Researcher: This site on ribosomal protein bL21 from Planctomycetota mixes charged and hydrophobic side chains across strands and loops. How does a nanobody cover the greasy parts while satisfying the polar ones?

Target: MYAIIKDRGKQYKVRAGERHLIDLKANAQIGETVEFHDILVYSDEGGNAAFRAADNKNAKVIAEIEGMKKTAKSMTIKFRRRKESMTRKGHREKYTQIKIKEILLG

Starting nanobody: EVQLLESGGGEVQPGGSLRLSCAASGFTISSYYMSWYRQAPGKQREWVSHISSSGYIGYAESVKGRFTISRDNAKNTLYLQMSSLRAEDTAVYYCARAPYYYPGSPDVWGQGTLVTVKP

The two are predicted to dock like this:
Amino acid sequence: MYAIIKDRGKQYKVRAGERHLIDLKANAQIGETVEFHDILVYSDEGGNAAFRAADNKNAKVIAEIEGMKKTAKSMTIKFRRRKESMTRKGHREKYTQIKIKEILLG
Amino acid sequence: EVQLLESGGGEVQPGGSLRLSCAASGFTISSYYMSWYRQAPGKQREWVSHISSSGYIGYAESVKGRFTISRDNAKNTLYLQMSSLRAEDTAVYYCARAPYYYPGSPDVWGQGTLVTVKP
């Protein structure tokens, strides 16, 4: 069974037990619970049939905050420009890592 | 008007127990991420415990096994049962409300209730 959730303009296909990187939720602590009530689609148990969640107001996804992750630095774009990139820097995008606990249908 | 009002703080000996209450008005607590924070003198405010809108509970490692969060939806009240209290638990305790989708960003705070664990 999977669900497609919408969070801050992005969609994620999730299953219980999976880990996902989502856009950073500042100040979120490891162990805190986040809920996603904006569900677009959910599947049957086998993942073969999909349903619109608009017909199920009780559908939600429960996840646990596991921490923050940074991407690798964008230092390898072009070799001969690496020193110029260094002054622009060492930029890493930050994400919140979550673990999907449950997909609740009602 | 949306408000949170903490009560139940006081002085207790080490190893003792206290029960904090947080009465909410102007909203339904079961629709929100509800949490307890604390702030000891000279320290930053820290998360202690939460209960999500769907009833999922978490604790900071420093309080696991000693503190129990609960809520009474009929009374619109959040609780924190504290036991095996230690000197380091001395702090002002705050009840907080956040949206279920953004737990790290409380949008309503109570005024706090002081807990003092005497050595």

Modeller: Every structure and binding outcome here is predicted rather than measured. Numbering is sequential along each chain, not by antibody convention, and all swaps are in the binder.

Researcher: Would Pro103→Asn in CDR3 be preferred over the start?

Modeller: No, the start is predicted to bind better and remains the working design. Proline rests against target Glu32 and Val34, whereas the mutant has no reliable placement. The ring may help shape the loop.

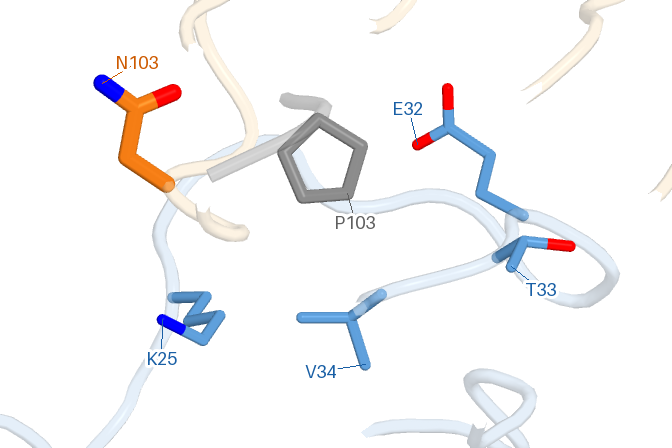
Pro103→Asn overlaid on the earlier pose, old side chain gray and new orange, with target residues including Glu32 and Val34 blue. The close-ups each come from a single predicted structure, whose polar contacts are dashed; some don't hold up in repeat predictions, and the text doesn't count them.

Researcher: How do His50→Asn and Ile57→Leu in CDR2, with Tyr100→Asn and Tyr102→Trp in CDR3, affect recognition?

Modeller: Predicted recognition improves, and this becomes the working design. Tyr102 lay against target Lys25 and hydrogen-bonded to Ala26's backbone; the larger tryptophan spreads across Ile22, Lys25, Ala28, Val34 and Ile65, a largely hydrophobic patch. Asn50 keeps histidine's bond to the target's Thr33 backbone, Leu57 grazes Thr33, and Asn100 gives up a backbone bond to target Glu35. Better burial may help, but the pose shifts and no swap can take sole credit.

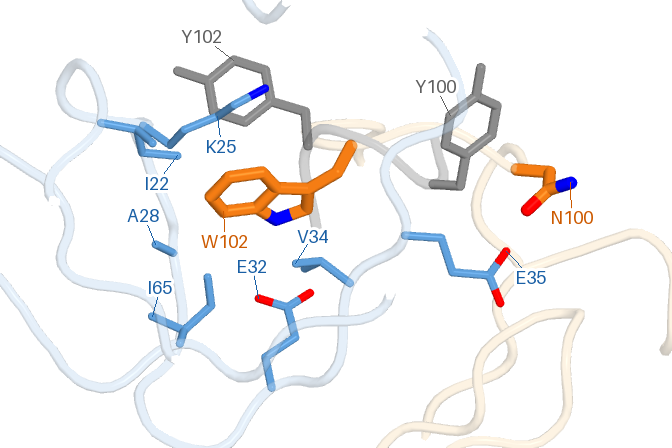
Tyr102→Trp and Tyr100→Asn near target Ile22, Lys25, Val34, Glu35 and Ile65.

Researcher: What would you anticipate from Tyr56→Gln in CDR2?

Modeller: A large predicted decline. Tyrosine covers target Thr33, Ile62 and Leu104 and hydrogen-bonds to Glu102. Glutamine yields no dependable pose, perhaps because it offers polarity without a broad ring.

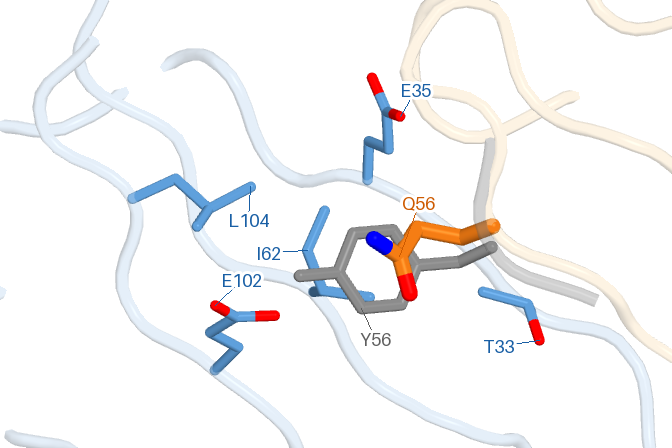
Tyr56→Gln near target Thr33, Ile62, Glu102 and Leu104.

Researcher: Would Trp102→Glu engage the target better?

Modeller: No, the working design is predicted to bind far better. Glutamate holds none of tryptophan's contacts, and binder Pro103 loses its contact with target Lys25. A carboxylate probably suits this greasy patch poorly, despite the nearby lysine.

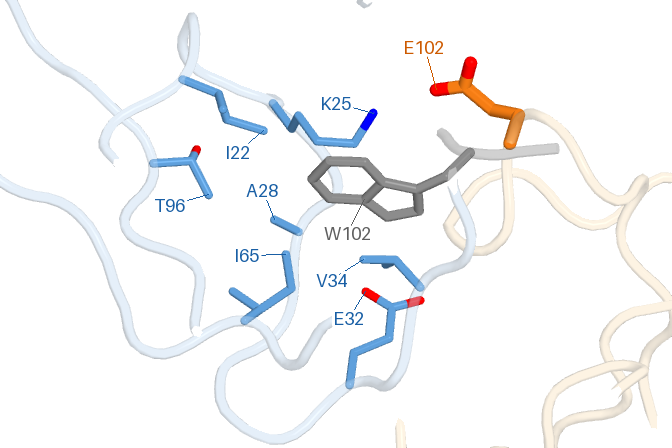
Trp102→Glu near target Ile22, Lys25, Val34 and Ile65.

Researcher: What happens to recognition with Ser54→Gln, Tyr56→Leu, Gly58→Tyr and Trp102→Met?

Modeller: It suffers greatly in the prediction, with no credible pose. Both aromatic side chains go, as does the serine bonding to target Glu35 and Lys60, so the causes are entangled.

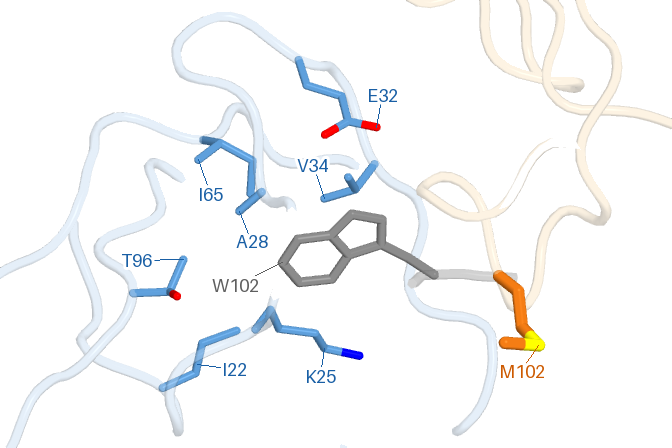
Trp102→Met overlaid on the earlier pose, near target Ile22, Val34 and Ile65.

Researcher: What would you expect from Tyr56→Ala?

Modeller: A decline in predicted binding. Alanine still meets target Thr33 but cannot reach Ile62, Glu102 or Leu104. A new salt bridge from binder Lys64 to target Glu64 apparently fails to compensate. The contacts don't explain why alanine costs less than glutamine.

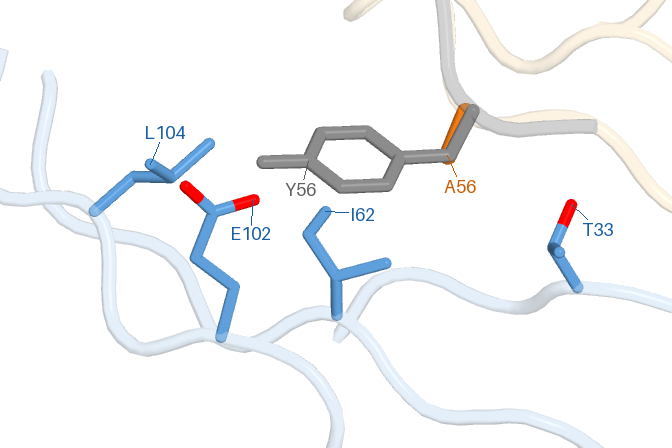
Tyr56→Ala near target Thr33, Ile62, Glu102 and Leu104.

Researcher: Would Asn50→Leu, Ser52→Lys, Tyr56→Asn and Leu57→Asn together be preferred?

Modeller: No, the prediction strongly favors the working design. The mutant cannot be placed reliably, plausibly because CDR2 loses its tyrosine ring along with side chains bonding to target Thr33 and Glu35.

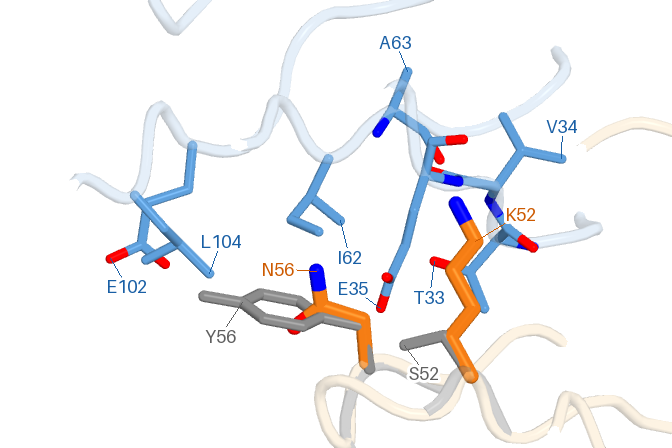
Tyr56→Asn and Ser52→Lys overlaid on the earlier pose, near target Glu35 and Ile62.

Researcher: How does the reversion Asn50→His affect recognition?

Modeller: Modelled recognition suffers badly. Asparagine bonds to the target's Thr33 backbone, while histidine now gives no trustworthy pose. It made that same bond in the starting design, so the shifted arrangement may leave less room for its ring.

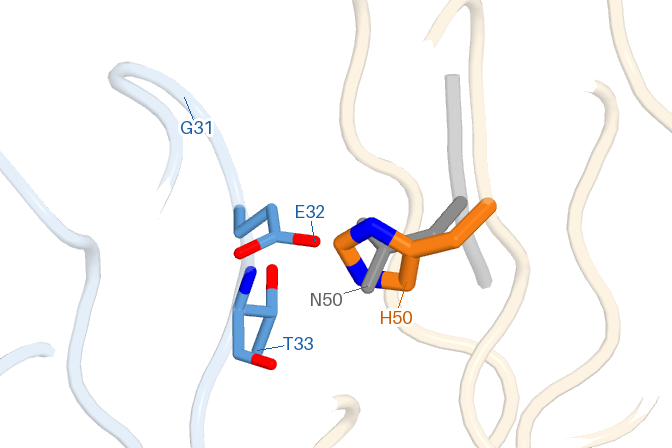
Asn50→His near target Gly31, Glu32 and Thr33.

Researcher: What should follow from Tyr33→Phe in CDR1, with Ser52→Gly, Tyr56→Lys and Leu57→Arg?

Modeller: A steep computed decline, with no settled pose. The hydroxyls bonding to target Glu35 and Glu102 at those positions disappear. Adding positive charge near glutamates seems insufficient to replace directed hydrogen bonds and packing.

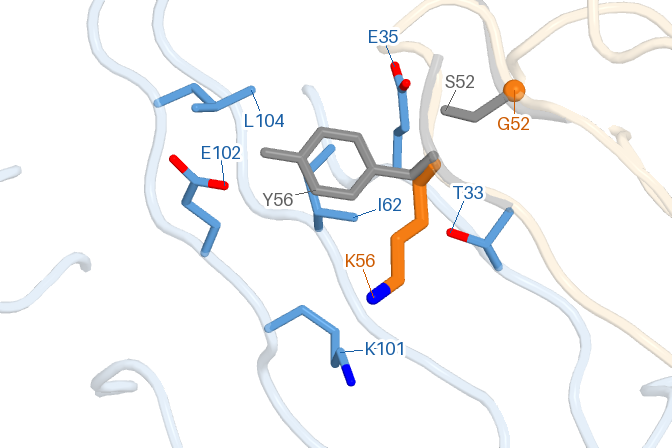
Tyr56→Lys and Ser52→Gly overlaid on the earlier pose, near target Glu35 and Glu102.

Researcher: Would Ser52→Asn, Ser54→Lys, Asn100→Tyr and Trp102→Tyr beat the working design?

Modeller: No, predicted binding is far worse, and placement is uncertain. Longer side chains replace the serines holding target Glu35, while a smaller ring replaces tryptophan; either change could be responsible.

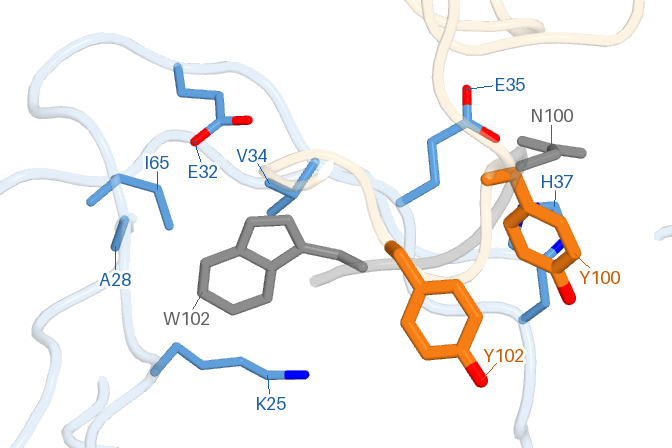
Trp102→Tyr and Asn100→Tyr overlaid on the earlier pose, near target Lys25, Val34 and His37.

Researcher: How does recognition respond to Tyr33→Thr, Asn50→Pro, Ser52→Thr and Leu57→Ile?

Modeller: It is predicted to suffer severely, with no convincing pose. Proline cannot donate asparagine's hydrogen bond to target Thr33 and may distort the binder's strand, though its effect isn't isolated.

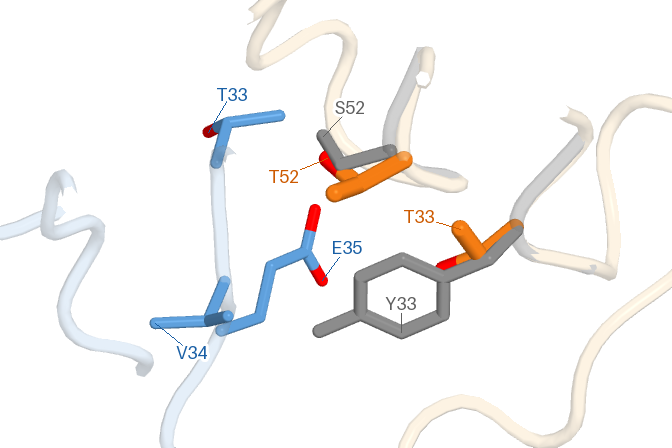
Tyr33→Thr and Ser52→Thr overlaid on the earlier pose, near target Thr33, Val34 and Glu35.

Researcher: What would you anticipate from Tyr33→Leu?

Modeller: A predicted improvement, which the working design takes up. Tyrosine lay against target Val34 and Glu35 and bonded to the latter's backbone; leucine merely brushes Thr33. The gains appear elsewhere: binder Tyr101 meets target His37, and Trp102 hydrogen-bonds to target Asp7. The smaller side chain may let CDR3 settle more closely.

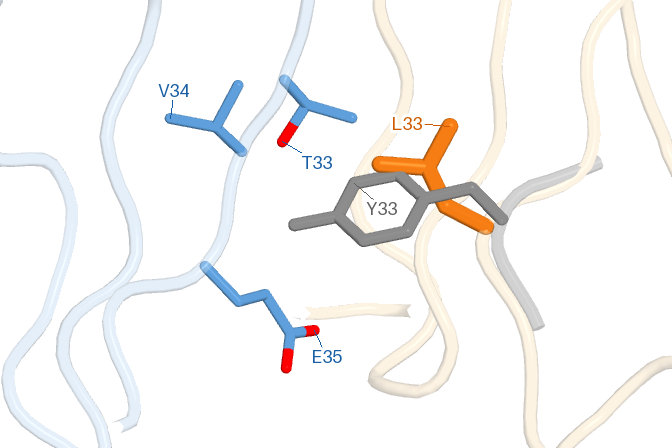
Tyr33→Leu near target Thr33, Val34 and Glu35.

Researcher: Would Asn50→Glu, Ser54→Val, Gly58→Leu and Tyr59→Trp be preferred?

Modeller: No, the working design is expected to bind far better. No reliable pose emerges. Valine lacks serine's hydroxyl for target Glu35 and Lys60, and glutamate could be repelled where Asn50 now meets target Glu32.

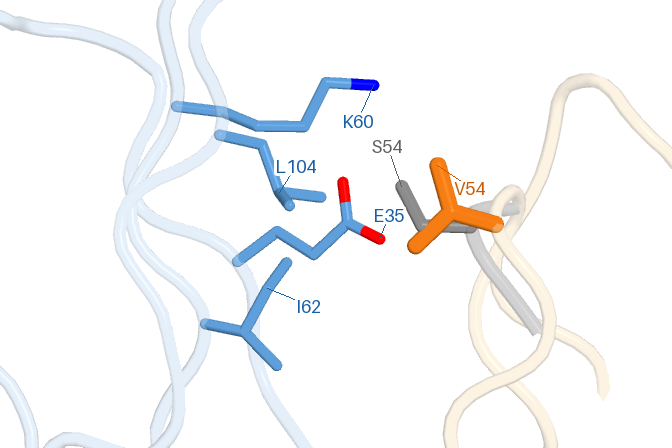
Ser54→Val overlaid on the earlier pose, near target Glu35 and Lys60.

Researcher: What do Tyr56→Phe, Asn100→Asp, Tyr101→Glu and Ser105→Pro do to recognition?

Modeller: Predicted recognition falls sharply. Phe56 still meets target Ile62 but cannot hydrogen-bond to Glu102. Glu101 only skims target His37 and Asp38, and Pro105 loses a faint contact with target Lys25. Binder positions 52, 54 and 100 all lose their bonds to target Glu35, possibly because the added acids repel it.

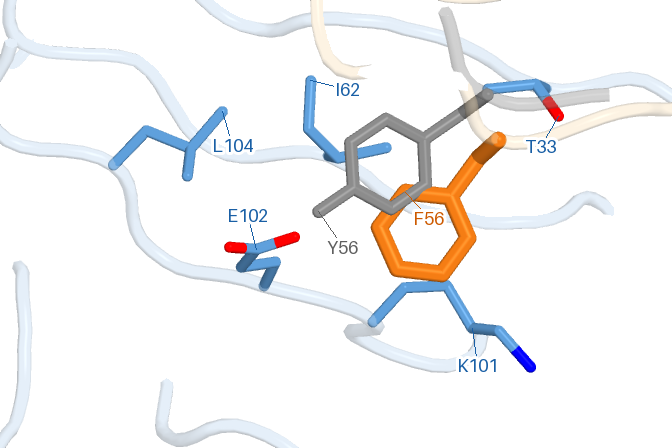
Tyr56→Phe near target Ile62, Lys101 and Glu102.

Researcher: What would you expect from Gly58→Ile alone?

Modeller: A large decline in modelled binding. Glycine sits lightly against target Gly31 and Thr33, and the mutant finds no dependable placement. There is probably no room for a bulky side chain.

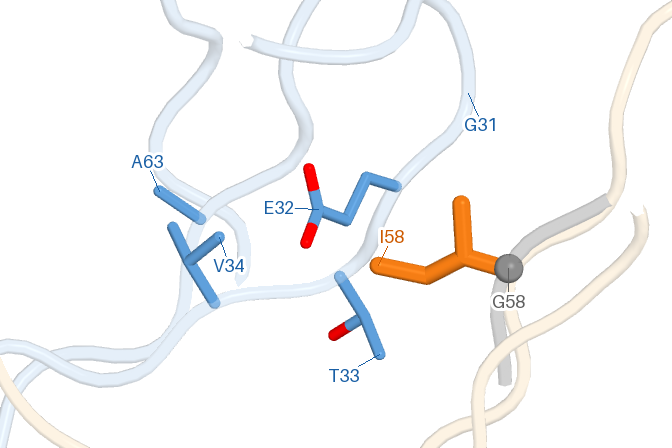
Gly58→Ile overlaid on the earlier pose, near target Gly31 and Thr33.

Researcher: Would Ser53→Lys, Ser54→Tyr, Leu57→Thr and Trp102→Tyr engage the target better?

Modeller: No, predicted binding is much poorer, with no clear pose. Tyrosine at 54 may crowd target Glu35, while at 102 it may not reproduce tryptophan's combination of hydrophobic cover and a bond to target Asp7.

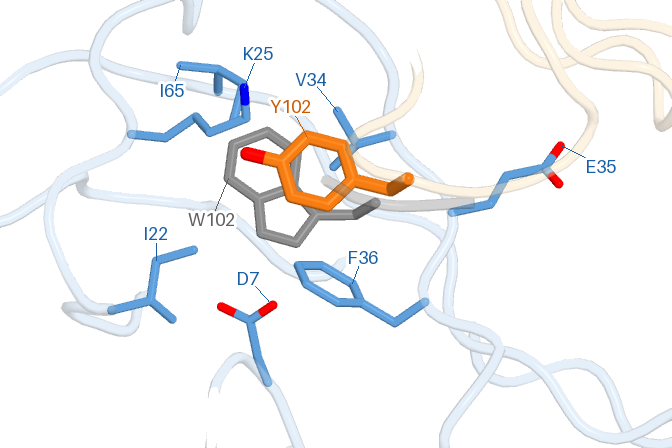
Trp102→Tyr near target Asp7, Ile22, Phe36 and Ile65.

Researcher: How is recognition affected by Ser52→Thr, Ser54→Thr, Leu57→Asn and Tyr59→His?

Modeller: It looks essentially the same in the prediction, so the working design stays. Both threonines keep hydroxyls and still bond to target Glu35, with Thr54 trading a bond to target Lys60 for contact with Leu104. Position 57 gains a backbone bond to target Thr33 as position 59 loses its own to Gly31. These changes may cancel.

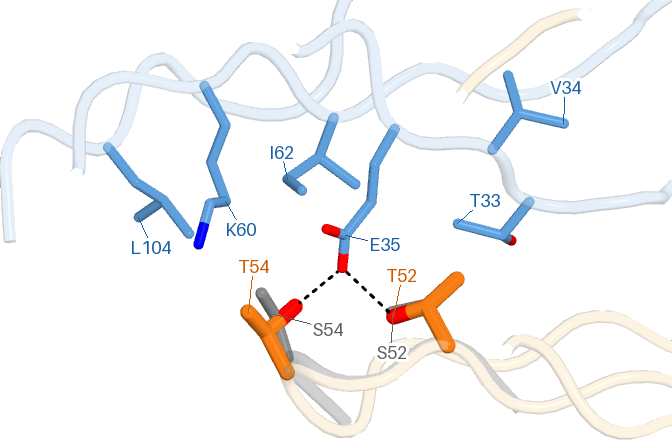
Ser54→Thr and Ser52→Thr near target Glu35, Lys60 and Leu104.

Researcher: What outcome would Asn50→Leu give alone?

Modeller: A large predicted decline, without a trustworthy pose. Leucine is close to asparagine in size but has no amide to bond to the target's Thr33 backbone, suggesting that polarity matters here alongside fit.

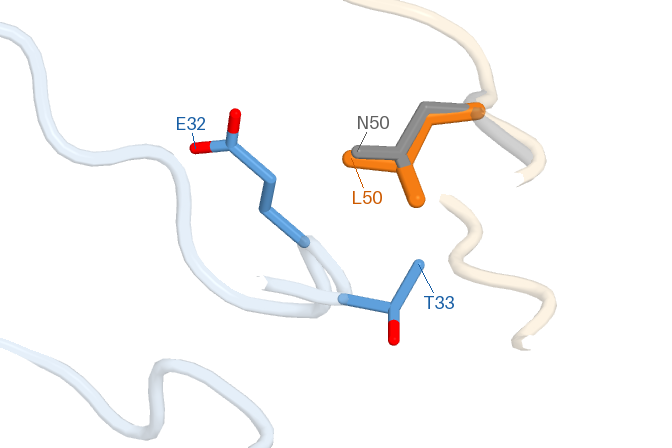
Asn50→Leu overlaid on the earlier pose, near target Glu32 and Thr33.

Researcher: Would Leu57→Ser, Gly58→Leu, Asn100→His and Trp102→Tyr be preferred?

Modeller: No, the working design is predicted to bind far better. The mutant's placement is unresolved. It replaces tryptophan and the asparagine bonding to target Glu35, and adds bulk at 58, where isoleucine alone was costly.

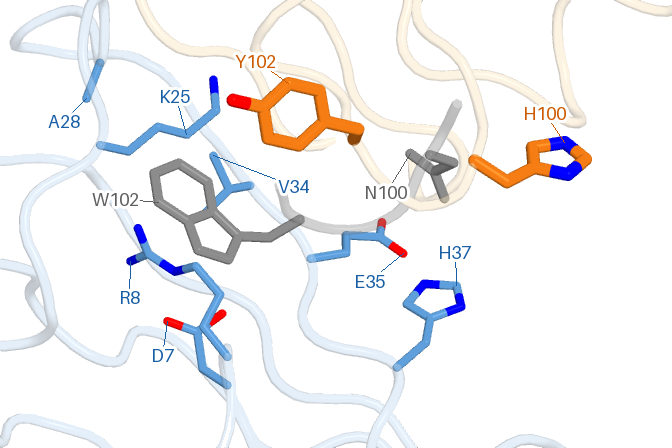
Trp102→Tyr and Asn100→His overlaid on the earlier pose, near target Asp7, Glu35 and His37.

Researcher: Which design comes out best overall?

Modeller: The one carrying Tyr33→Leu, His50→Asn, Ile57→Leu, Tyr100→Asn and Tyr102→Trp. It is predicted to bind far better than the start, with moderate confidence in its interface.

Final sequence: EVQLLESGGGEVQPGGSLRLSCAASGFTISSYLMSWYRQAPGKQREWVSNISSSGYLGYAESVKGRFTISRDNAKNTLYLQMSSLRAEDTAVYYCARAPNYWPGSPDVWGQGTLVTVKP

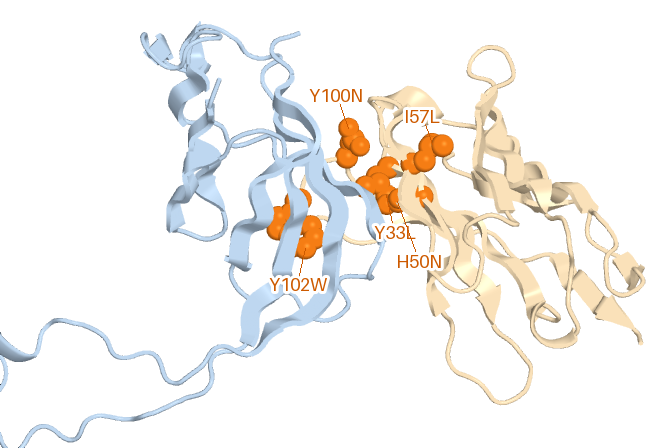
The final complex, target pale blue and binder pale orange, with side chains that differ from the start as orange spheres.

Researcher: What does this target want from a binder?

Modeller: The predictions favor aromatic anchors that pair packing with a hydrogen bond. Binder Trp102 covers the target patch around Ile22, Val34, Phe36 and Ile65 while reaching Asp7, and Tyr56 covers target Ile62 and Leu104 while reaching Glu102.

Along the target's strand, they favor compact polar side chains: binder Asn50 for the Thr33 backbone, and Ser52, Ser54 and Asn100 around target Glu35, with threonines tolerated for the serines in one combination. In the binder they also prefer leucine to tyrosine at 33, and favor keeping Gly58 and Pro103. They argue against bulk at 58, leucine or histidine at 50 in this pose, added acids in CDR3, and shrinking either aromatic anchor.